# Maturing a Minibinder Against a Phage Protein

Target, a phage protein: MELNKYQSLKKPLDKQSHLLMLMQSVGELSNVYQSDDKDIDRLTLILGDALEHITSIATLNNITLDTVAGLNVNSYQPELHKVINKGDAVTYNKQKYIVHDIISNQVLIANQTNDLVVDIKDIGR
Starting binder: MSEEDRRMLESAIRFLAGMETGLKAEHRRLRDSGEASEEEIERVGHATILTHQAKVALQYIVENS

Backbone model:
Amino acid sequence: MELNKYQSLKKPLDKQSHLLMLMQSVGELSNVYQSDDKDIDRLTLILGDALEHITSIATLNNITLDTVAGLNVNSYQPELHKVINKGDAVTYNKQKYIVHDIISNQVLIANQTNDLVVDIKDIGR
Amino acid sequence: MSEEDRRMLESAIRFLAGMETGLKAEHRRLRDSGEASEEEIERVGHATILTHQAKVALQYIVENS
């Protein structure tokens, strides 16, 4: 199912109702993750409820889900000139390091003596 | 920003810096041990980066006050 087709099937209430119900869905999600028994069917239903409220908020603001997803993908990507993966050799402050972890634009790098968290903008190949 | 607020933020920054240092050391220990799972190593790596990000955010507030 395409995102905009899904969006067309949802009939919004009002902005404040959907915000409140989205917050409730996040709380329910937290409860599922705190239980010892991961109920995938319940998790799926809660995620569907959250998606419905996000979708309805988007509709009430004249925003398509394709736009929402597109902007999110673009904001998550690092700078266009740098593609960095775990295990890559990189240079920082004229010294060589290995990449061990990446979240967004922050990179955990290490060599024999130093472990650093640095911005992807500051490393080179 | 008040002097008390600045003092509290600087204390939090020092605490987070200590946590970051400890998490880096733990991450290196796990990488070198040969006994840790990739999942465990990844969890500590993520915690290290997130702790660093929190520290930098507070440093930004102090510097721009």

Every structure and every outcome below was computed, by scoring interfaces that a model had generated; nothing was measured.

## 1. K24I and R28Y

The starting design was the first template. Both mutations fell on the binder's first helix. K24 hydrogen-bonded to the backbone of the target's D115 and lay against that residue. R28 formed a salt bridge with D115 and hydrogen-bonded to the backbone of N111 and Q112.

By the model, this candidate was much less likely to bind, and the template stayed. No reliable placement on the target emerged, so there were no new contacts to read. Tyrosine cannot replace arginine's positive charge beside D115, which probably hurt, though the share due to K24I is unknown.

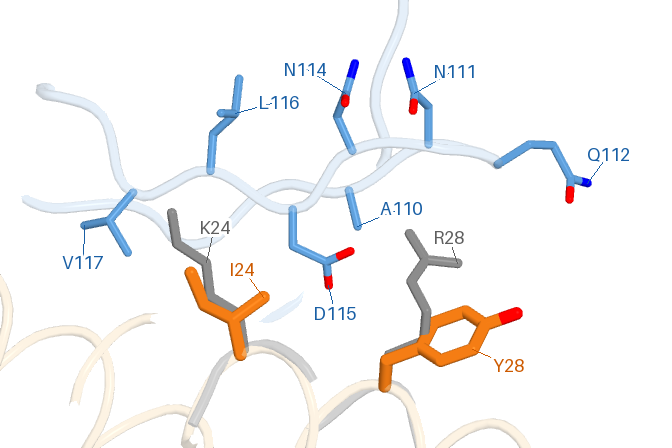
Binder mutations K24I and R28Y near target residues N111, Q112 and D115, with the old side chains in gray, the new in orange and the target in blue. These views use one predicted model apiece and draw its polar contacts as dashes; some don't hold up in repeat predictions, and the text doesn't count them.

## 2. R28W and R31Y

This candidate put aromatic rings at two first-helix arginines. R28 held the contacts just described. R31 made its own salt bridge with D115 and lay against the target's H100.

The model rated it much less likely to bind than the template, which was kept. The predicted complex lost its definition. Neither ring carries a positive charge, so D115 probably lost both of its salt bridges.

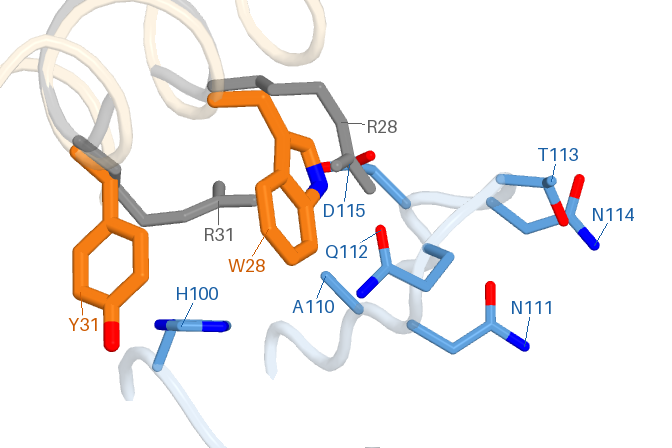
Binder mutations R28W and R31Y near target residues H100, N111, Q112 and D115.

## 3. K24S and E42Q

K24 touched D115 as before. E42, on the second helix, formed a salt bridge with the target's K86.

Again the candidate was, by the model, much less likely to bind, and the template was unchanged. The model found no dependable arrangement of the two proteins. Serine is short and may have reached D115 poorly, while glutamine lacks the charge to pair with K86; the two effects cannot be separated.

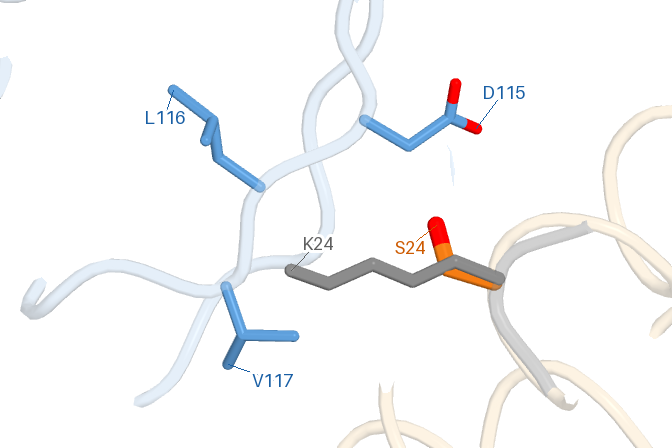
Binder mutation K24S near target residues D115, L116 and V117.

## 4. R31A and H46D

R31 contributed its salt bridge to D115 and its contact with H100. H46, on the second helix, hydrogen-bonded to D101 through both backbone and side chain, and also touched I103.

Binding became much less likely by the model's estimate, so the template held. No trustworthy pose came out. Alanine removed a positive charge near D115, and the new aspartate probably brought a negative charge towards D101, where like charges repel.

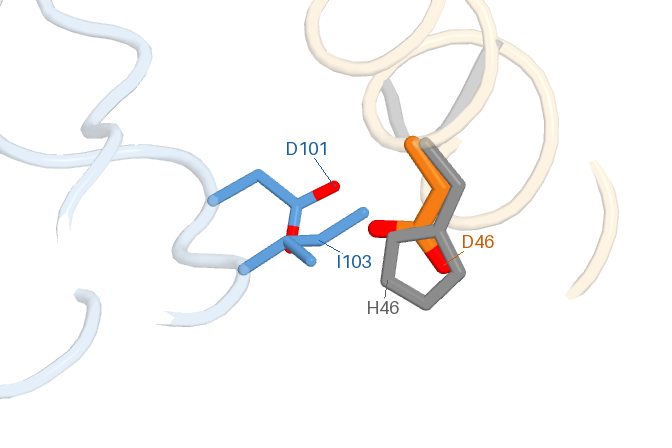
Binder mutation H46D near target residues D101 and I103.

## 5. R28W, I49R and H52W

R28 served D115 and the backbone of N111 and Q112. On the second helix, I49 sat among D101, I102, I103, Q106, L108 and V117, the broadest set of contacts in the template, and H52 rested on V117.

This candidate was predicted much less likely to bind and was not carried forward. The modelled interface did not hold together. Arginine at 49 probably forced a charge into a largely greasy setting, though the two tryptophans may also have contributed.

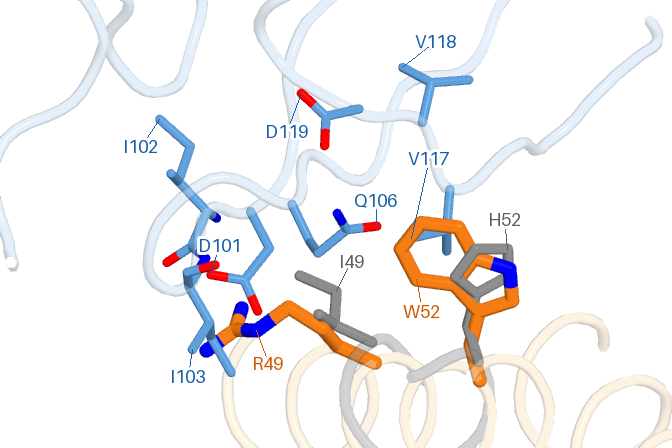
Binder mutations I49R and H52W near target residues I102, I103, Q106 and V117.

## 6. G45S, T48I and V56K

All three positions lie on the second helix. G45 made only slight contact with D101 and L108, T48 lay against L108, and V56 had no lasting contact with the target.

The model judged this candidate about as likely to bind as the template, which therefore stayed. S45 gained a hydrogen bond to D101, I48 kept its contact with L108, and K56 still touched nothing steadily. Elsewhere, H27 lost its contact with L108. That loss may have offset the gain at D101, but the contacts do not settle it.

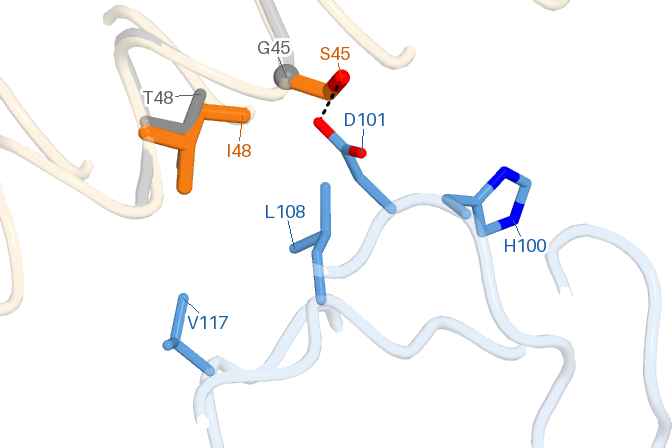
Binder mutations G45S and T48I near target residues H100, D101, L108 and V117.

## 7. H46Q, I49F and H52Y

This candidate changed three second-helix residues: H46 at D101 and I103, I49 in its greasy surroundings, and H52 on V117.

It came out much less likely to bind, by the model, and the template remained. The prediction gave no settled pose. Phenylalanine is greasy like isoleucine but bulkier, and may not have fitted; H46Q and H52Y cannot be cleared or blamed.

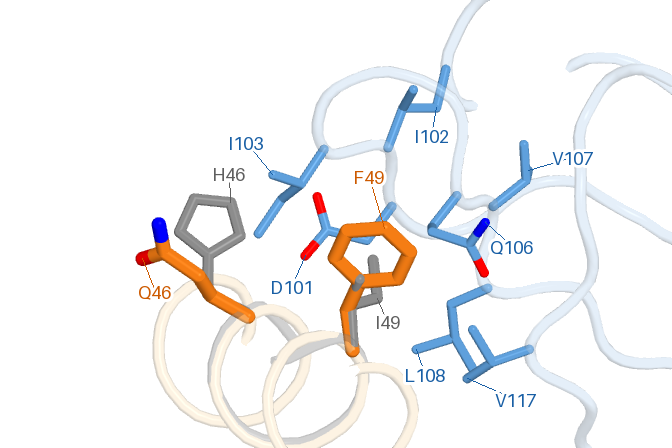
Binder mutations H46Q and I49F near target residues D101, I102, I103 and L108.

## 8. R31L and G45Y

R31 paired with D115 and touched H100. G45 only grazed D101 and L108.

The model's verdict was much less likely to bind, leaving the template in place. It could not position the binder with any certainty. Leucine ended the charge pairing with D115, and tyrosine put a large side chain where glycine had none; either could have been costly.

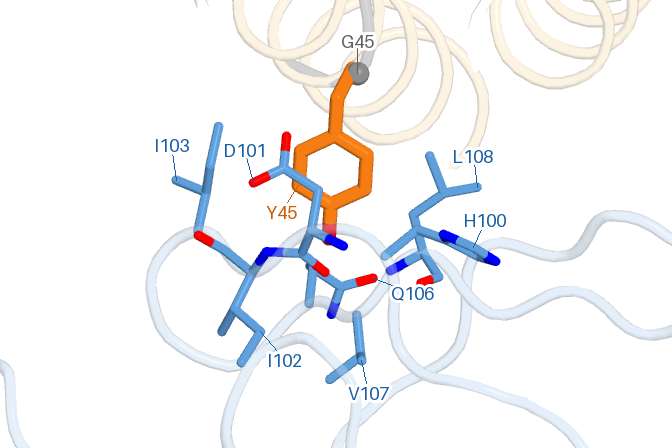
Binder mutation G45Y near target residues H100, D101, I103 and L108.

## 9. K24D, H27F and R28L

Three first-helix residues changed together. K24 and R28 both engaged D115, and H27 lay against H100 and L108.

Much less likely to bind was the model's estimate, and the template did not change. No firm interface was predicted. Two positive charges near D115 had gone and a negative one had arrived, so repulsion is a reasonable suspect. The effect of H27F is hidden.

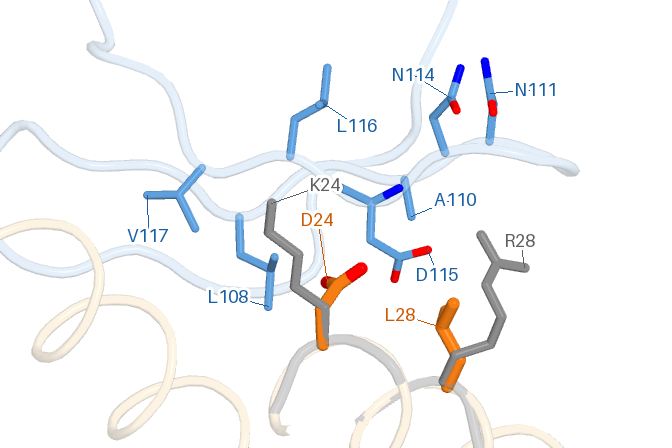
Binder mutations K24D and R28L near target residues L108, N111, D115 and L116.

## 10. E20Y, R31L and H46K

E20, on the first helix, made marginal contact with V117. R31 held D115 and H100, and H46 held D101 and I103.

The candidate was much less likely to bind, according to the model, and was set aside. Its pose was too uncertain to interpret. Lysine's charge should not be repelled by D101, so the loss of R31's salt bridge is the plainer suspect.

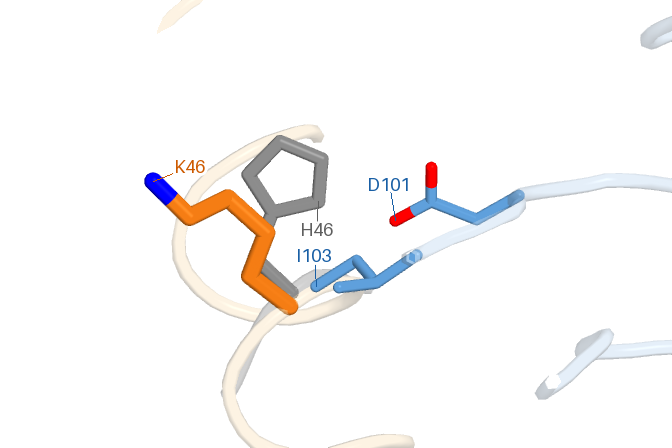
Binder mutation H46K near target residues D101 and I103.

## 11. K24L and H52Y

K24 bonded to the backbone of D115 and lay against it. H52 touched V117.

This candidate was more likely to bind, by the model, and became the new template. L24 reached L108 and L116 as well as D115, while Y52 touched Q106 and V117. Q53 gained a hydrogen bond to Q106, though I49 lost its contact there. Leucine's greasy side chain probably suited L108 and L116 better than a charged one, but the two mutations share the credit.

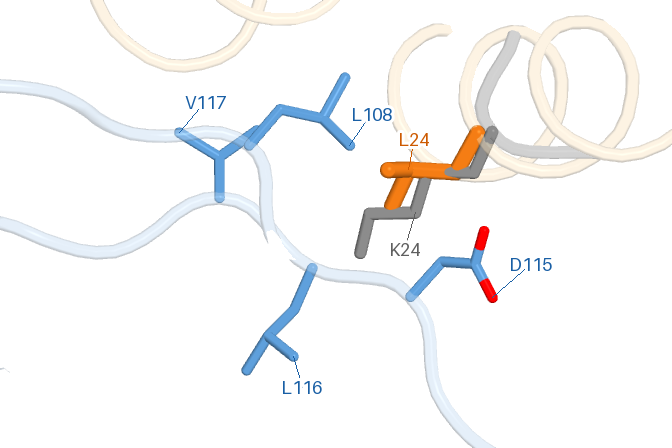
Binder mutation K24L near target residues L108, D115, L116 and V117.

## 12. H27F and R31T

Both mutations were made on the new template, with L24 and Y52 in place. H27 lay against H100 and L108; R31 touched H100 and paired with D115.

The model considered the result much less likely to bind, so the new template stood. The pose was again unreliable. Threonine is uncharged and could not keep the salt bridge, while the part played by H27F remains open.

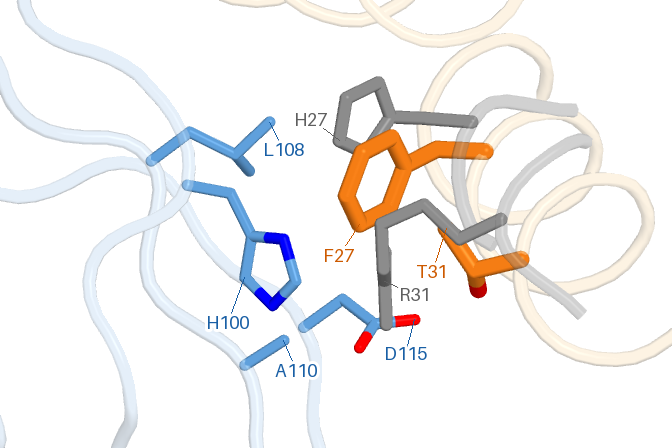
Binder mutations H27F and R31T near target residues H100, L108 and D115.

## 13. H27K and Y52M

H27 sat on H100 and L108, and Y52 on Q106 and V117.

Binding was predicted to be much less likely, and the template was retained. No convincing complex formed in the model. Lysine's charge may have been a poor match for greasy L108. Methionine kept position 52 greasy but lost the aromatic ring, with an effect that cannot be isolated.

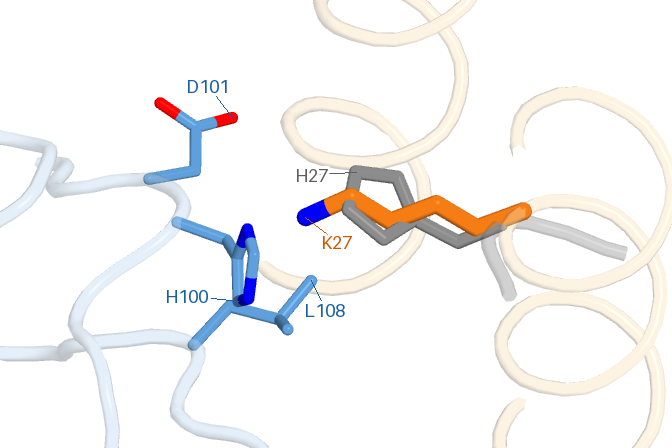
Binder mutation H27K near target residues H100, D101 and L108.

## 14. L24H, R28I and R31K

L24 touched L108, D115 and L116. R28 paired with D115 and bonded to the backbone of N111. R31 paired with D115 and touched H100.

By the model this candidate was much less likely to bind, and the template carried on. The binder had no well-defined seat. R31K preserved a positive charge, but R28I did not, and L24H gave up a greasy side chain; those two losses are the likelier causes.

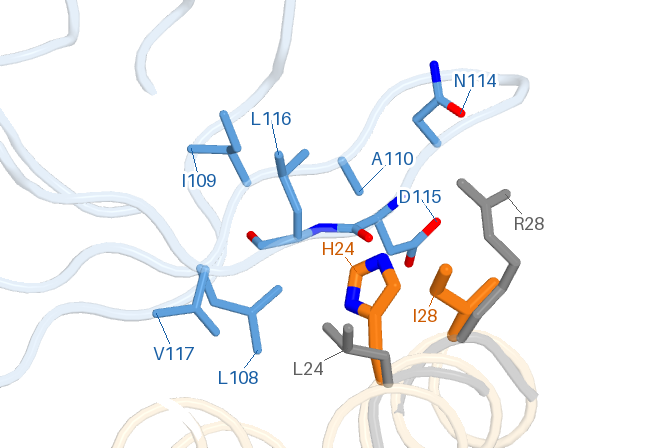
Binder mutations L24H and R28I near target residues L108, N114, D115 and L116.

## 15. R28L and H46I

R28 reached D115 and N111 from the first helix, while H46 reached D101 and I103 from the second.

The model made this candidate much less likely to bind, and the template persisted. The interface could not be resolved. Both new side chains are greasy and cannot form the polar contacts of the old ones, a probable reason for the loss.

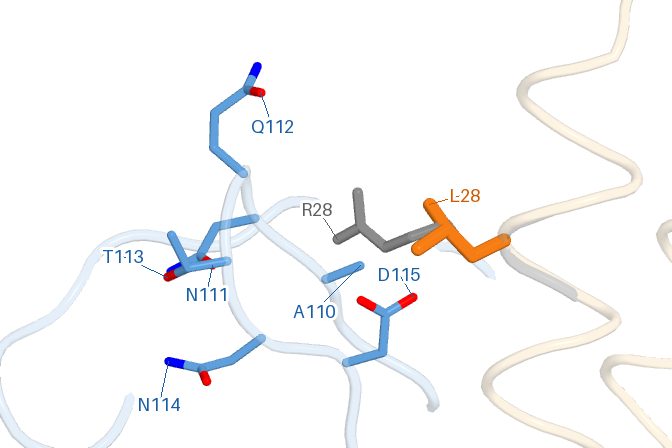
Binder mutation R28L near target residues N111, Q112 and D115.

## 16. R28D and R31E

Both arginines paired with D115; R28 also bonded to the backbone of N111, and R31 touched H100.

The candidate was far less likely to bind, in the model's estimate, and the template stayed put. No stable arrangement was predicted. Two acids had replaced two bases beside an acidic target residue, so repulsion probably took the place of attraction.

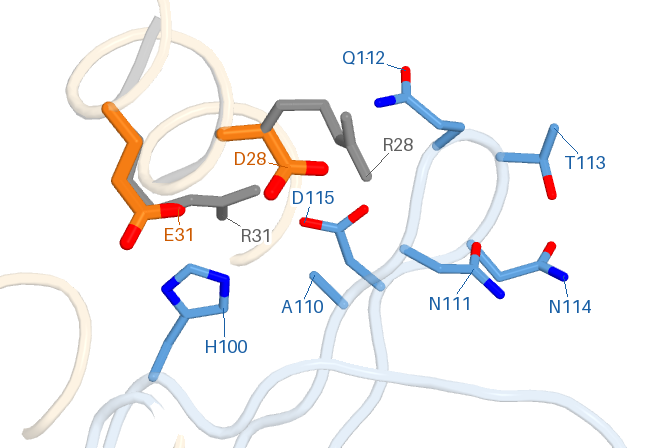
Binder mutations R28D and R31E near target residues H100, N111, Q112 and D115.

## 17. R31L, H46N and I49V

R31 held D115 and H100, H46 held D101 and I103, and I49 touched D101, I102, I103, L108 and V117.

This too was much less likely to bind, by the model, and the template was untouched. The pose was not dependable. Valine is only slightly smaller than isoleucine, so the lost charge at R31 is the plainer suspect, though not a proven one.

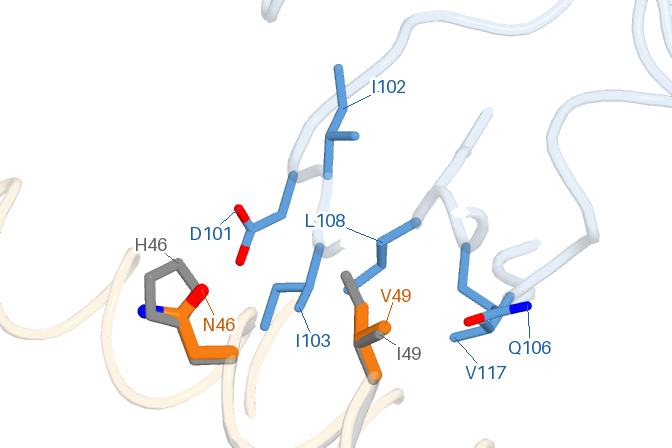
Binder mutations H46N and I49V near target residues D101, I102, I103 and V117.

## 18. D5T, M8L and L24K

D5 and M8, near the start of the first helix, had no steady contact with the target. L24 touched L108, D115 and L116.

The model found this candidate less likely to bind, a plain drop, and kept the template. The pose shifted. K24 regained its hydrogen bond to the backbone of D115 but no longer touched L108 or L116, while T5 and L8 still made no steady contact. The lost greasy contact is a likely reason.

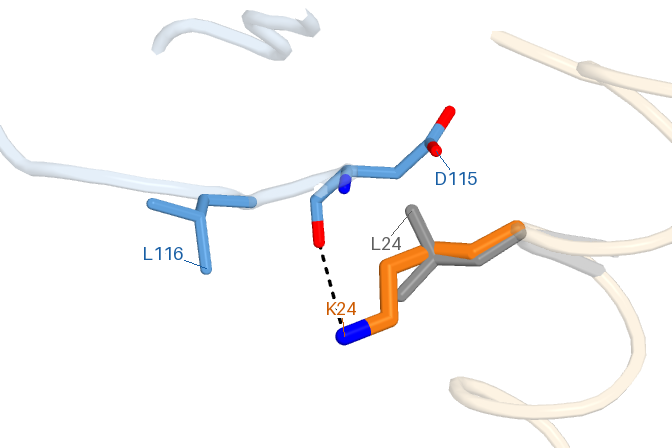
Binder mutation L24K near target residues D115 and L116.

## 19. E42H, Y52S and Q53V

All three mutations were on the second helix. E42 paired with K86, and Y52 touched Q106 and V117. Q53 hydrogen-bonded to Q106 and to the backbone of I103, and lay against Q106.

This candidate was much more likely to bind, by the model, and replaced the template. H42 had only slight contact with K86 and D101, S52 kept V117, and V53 touched I103 and Q106. The pose shifted, bringing D5 onto L19 and M8 onto L19 and M23. L24 lost L108, R31 lost H100, and H46 lost its backbone hydrogen bond to D101. Greasy valine probably suited I103, but the gain belongs to the three mutations together.

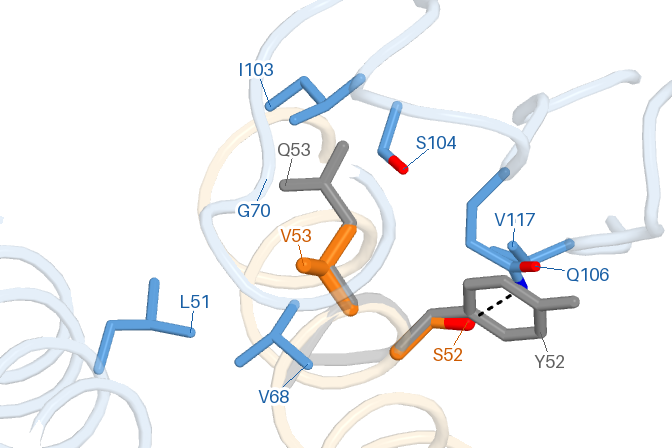
Binder mutations Y52S and Q53V near target residues L51, I103, Q106 and V117.

## The best design

The last candidate was the best overall. It differed from the start by K24L, E42H, H52S and Q53V, and was predicted to be much more likely to bind.

Final binder: MSEEDRRMLESAIRFLAGMETGLLAEHRRLRDSGEASEEEIHRVGHATILTSVAKVALQYIVENS

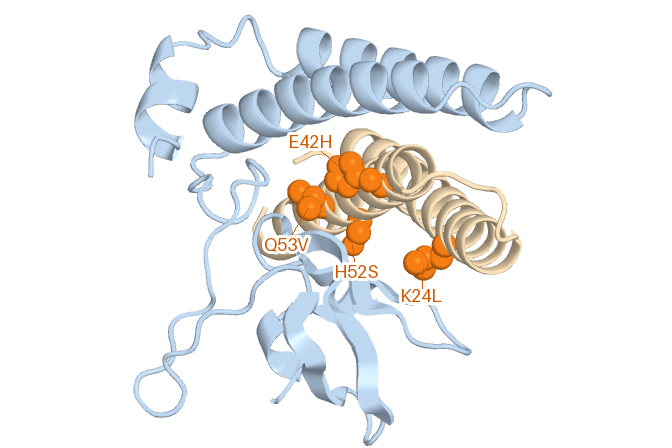
The whole final complex, with the target in pale blue, the binder in pale orange and the changed side chains as orange spheres.

## What this target wants from a binder

The predictions favor arginine at 28 and 31, close to the target's D115. Every replacement tried at either position did much worse, including R31K, though always alongside other mutations. Acids facing D115 or D101 look especially unwise.

Position 24 seems to want a greasy side chain: leucine appeared in both improvements, and returning to lysine went with a loss. K24I failed, but only together with R28Y. Position 49 favors isoleucine; arginine, phenylalanine and valine all failed in company. Valine at 53 fits beside I103 and Q106, and serine at 52 was accepted with it.

Histidine at 27 is best kept, since neither phenylalanine nor lysine succeeded. H46 also resisted every change, but the final model relies on it less. The salt bridge from E42 to K86 looks dispensable, at least in the final combination.

The final model also lays greasy first-helix residues, including F15 and M19, against the target's V26, L29, Y33 and L47. Those positions were never varied, so keeping them greasy is a sensible inference rather than a tested rule. No mutation was tried alone, so each of these preferences remains provisional.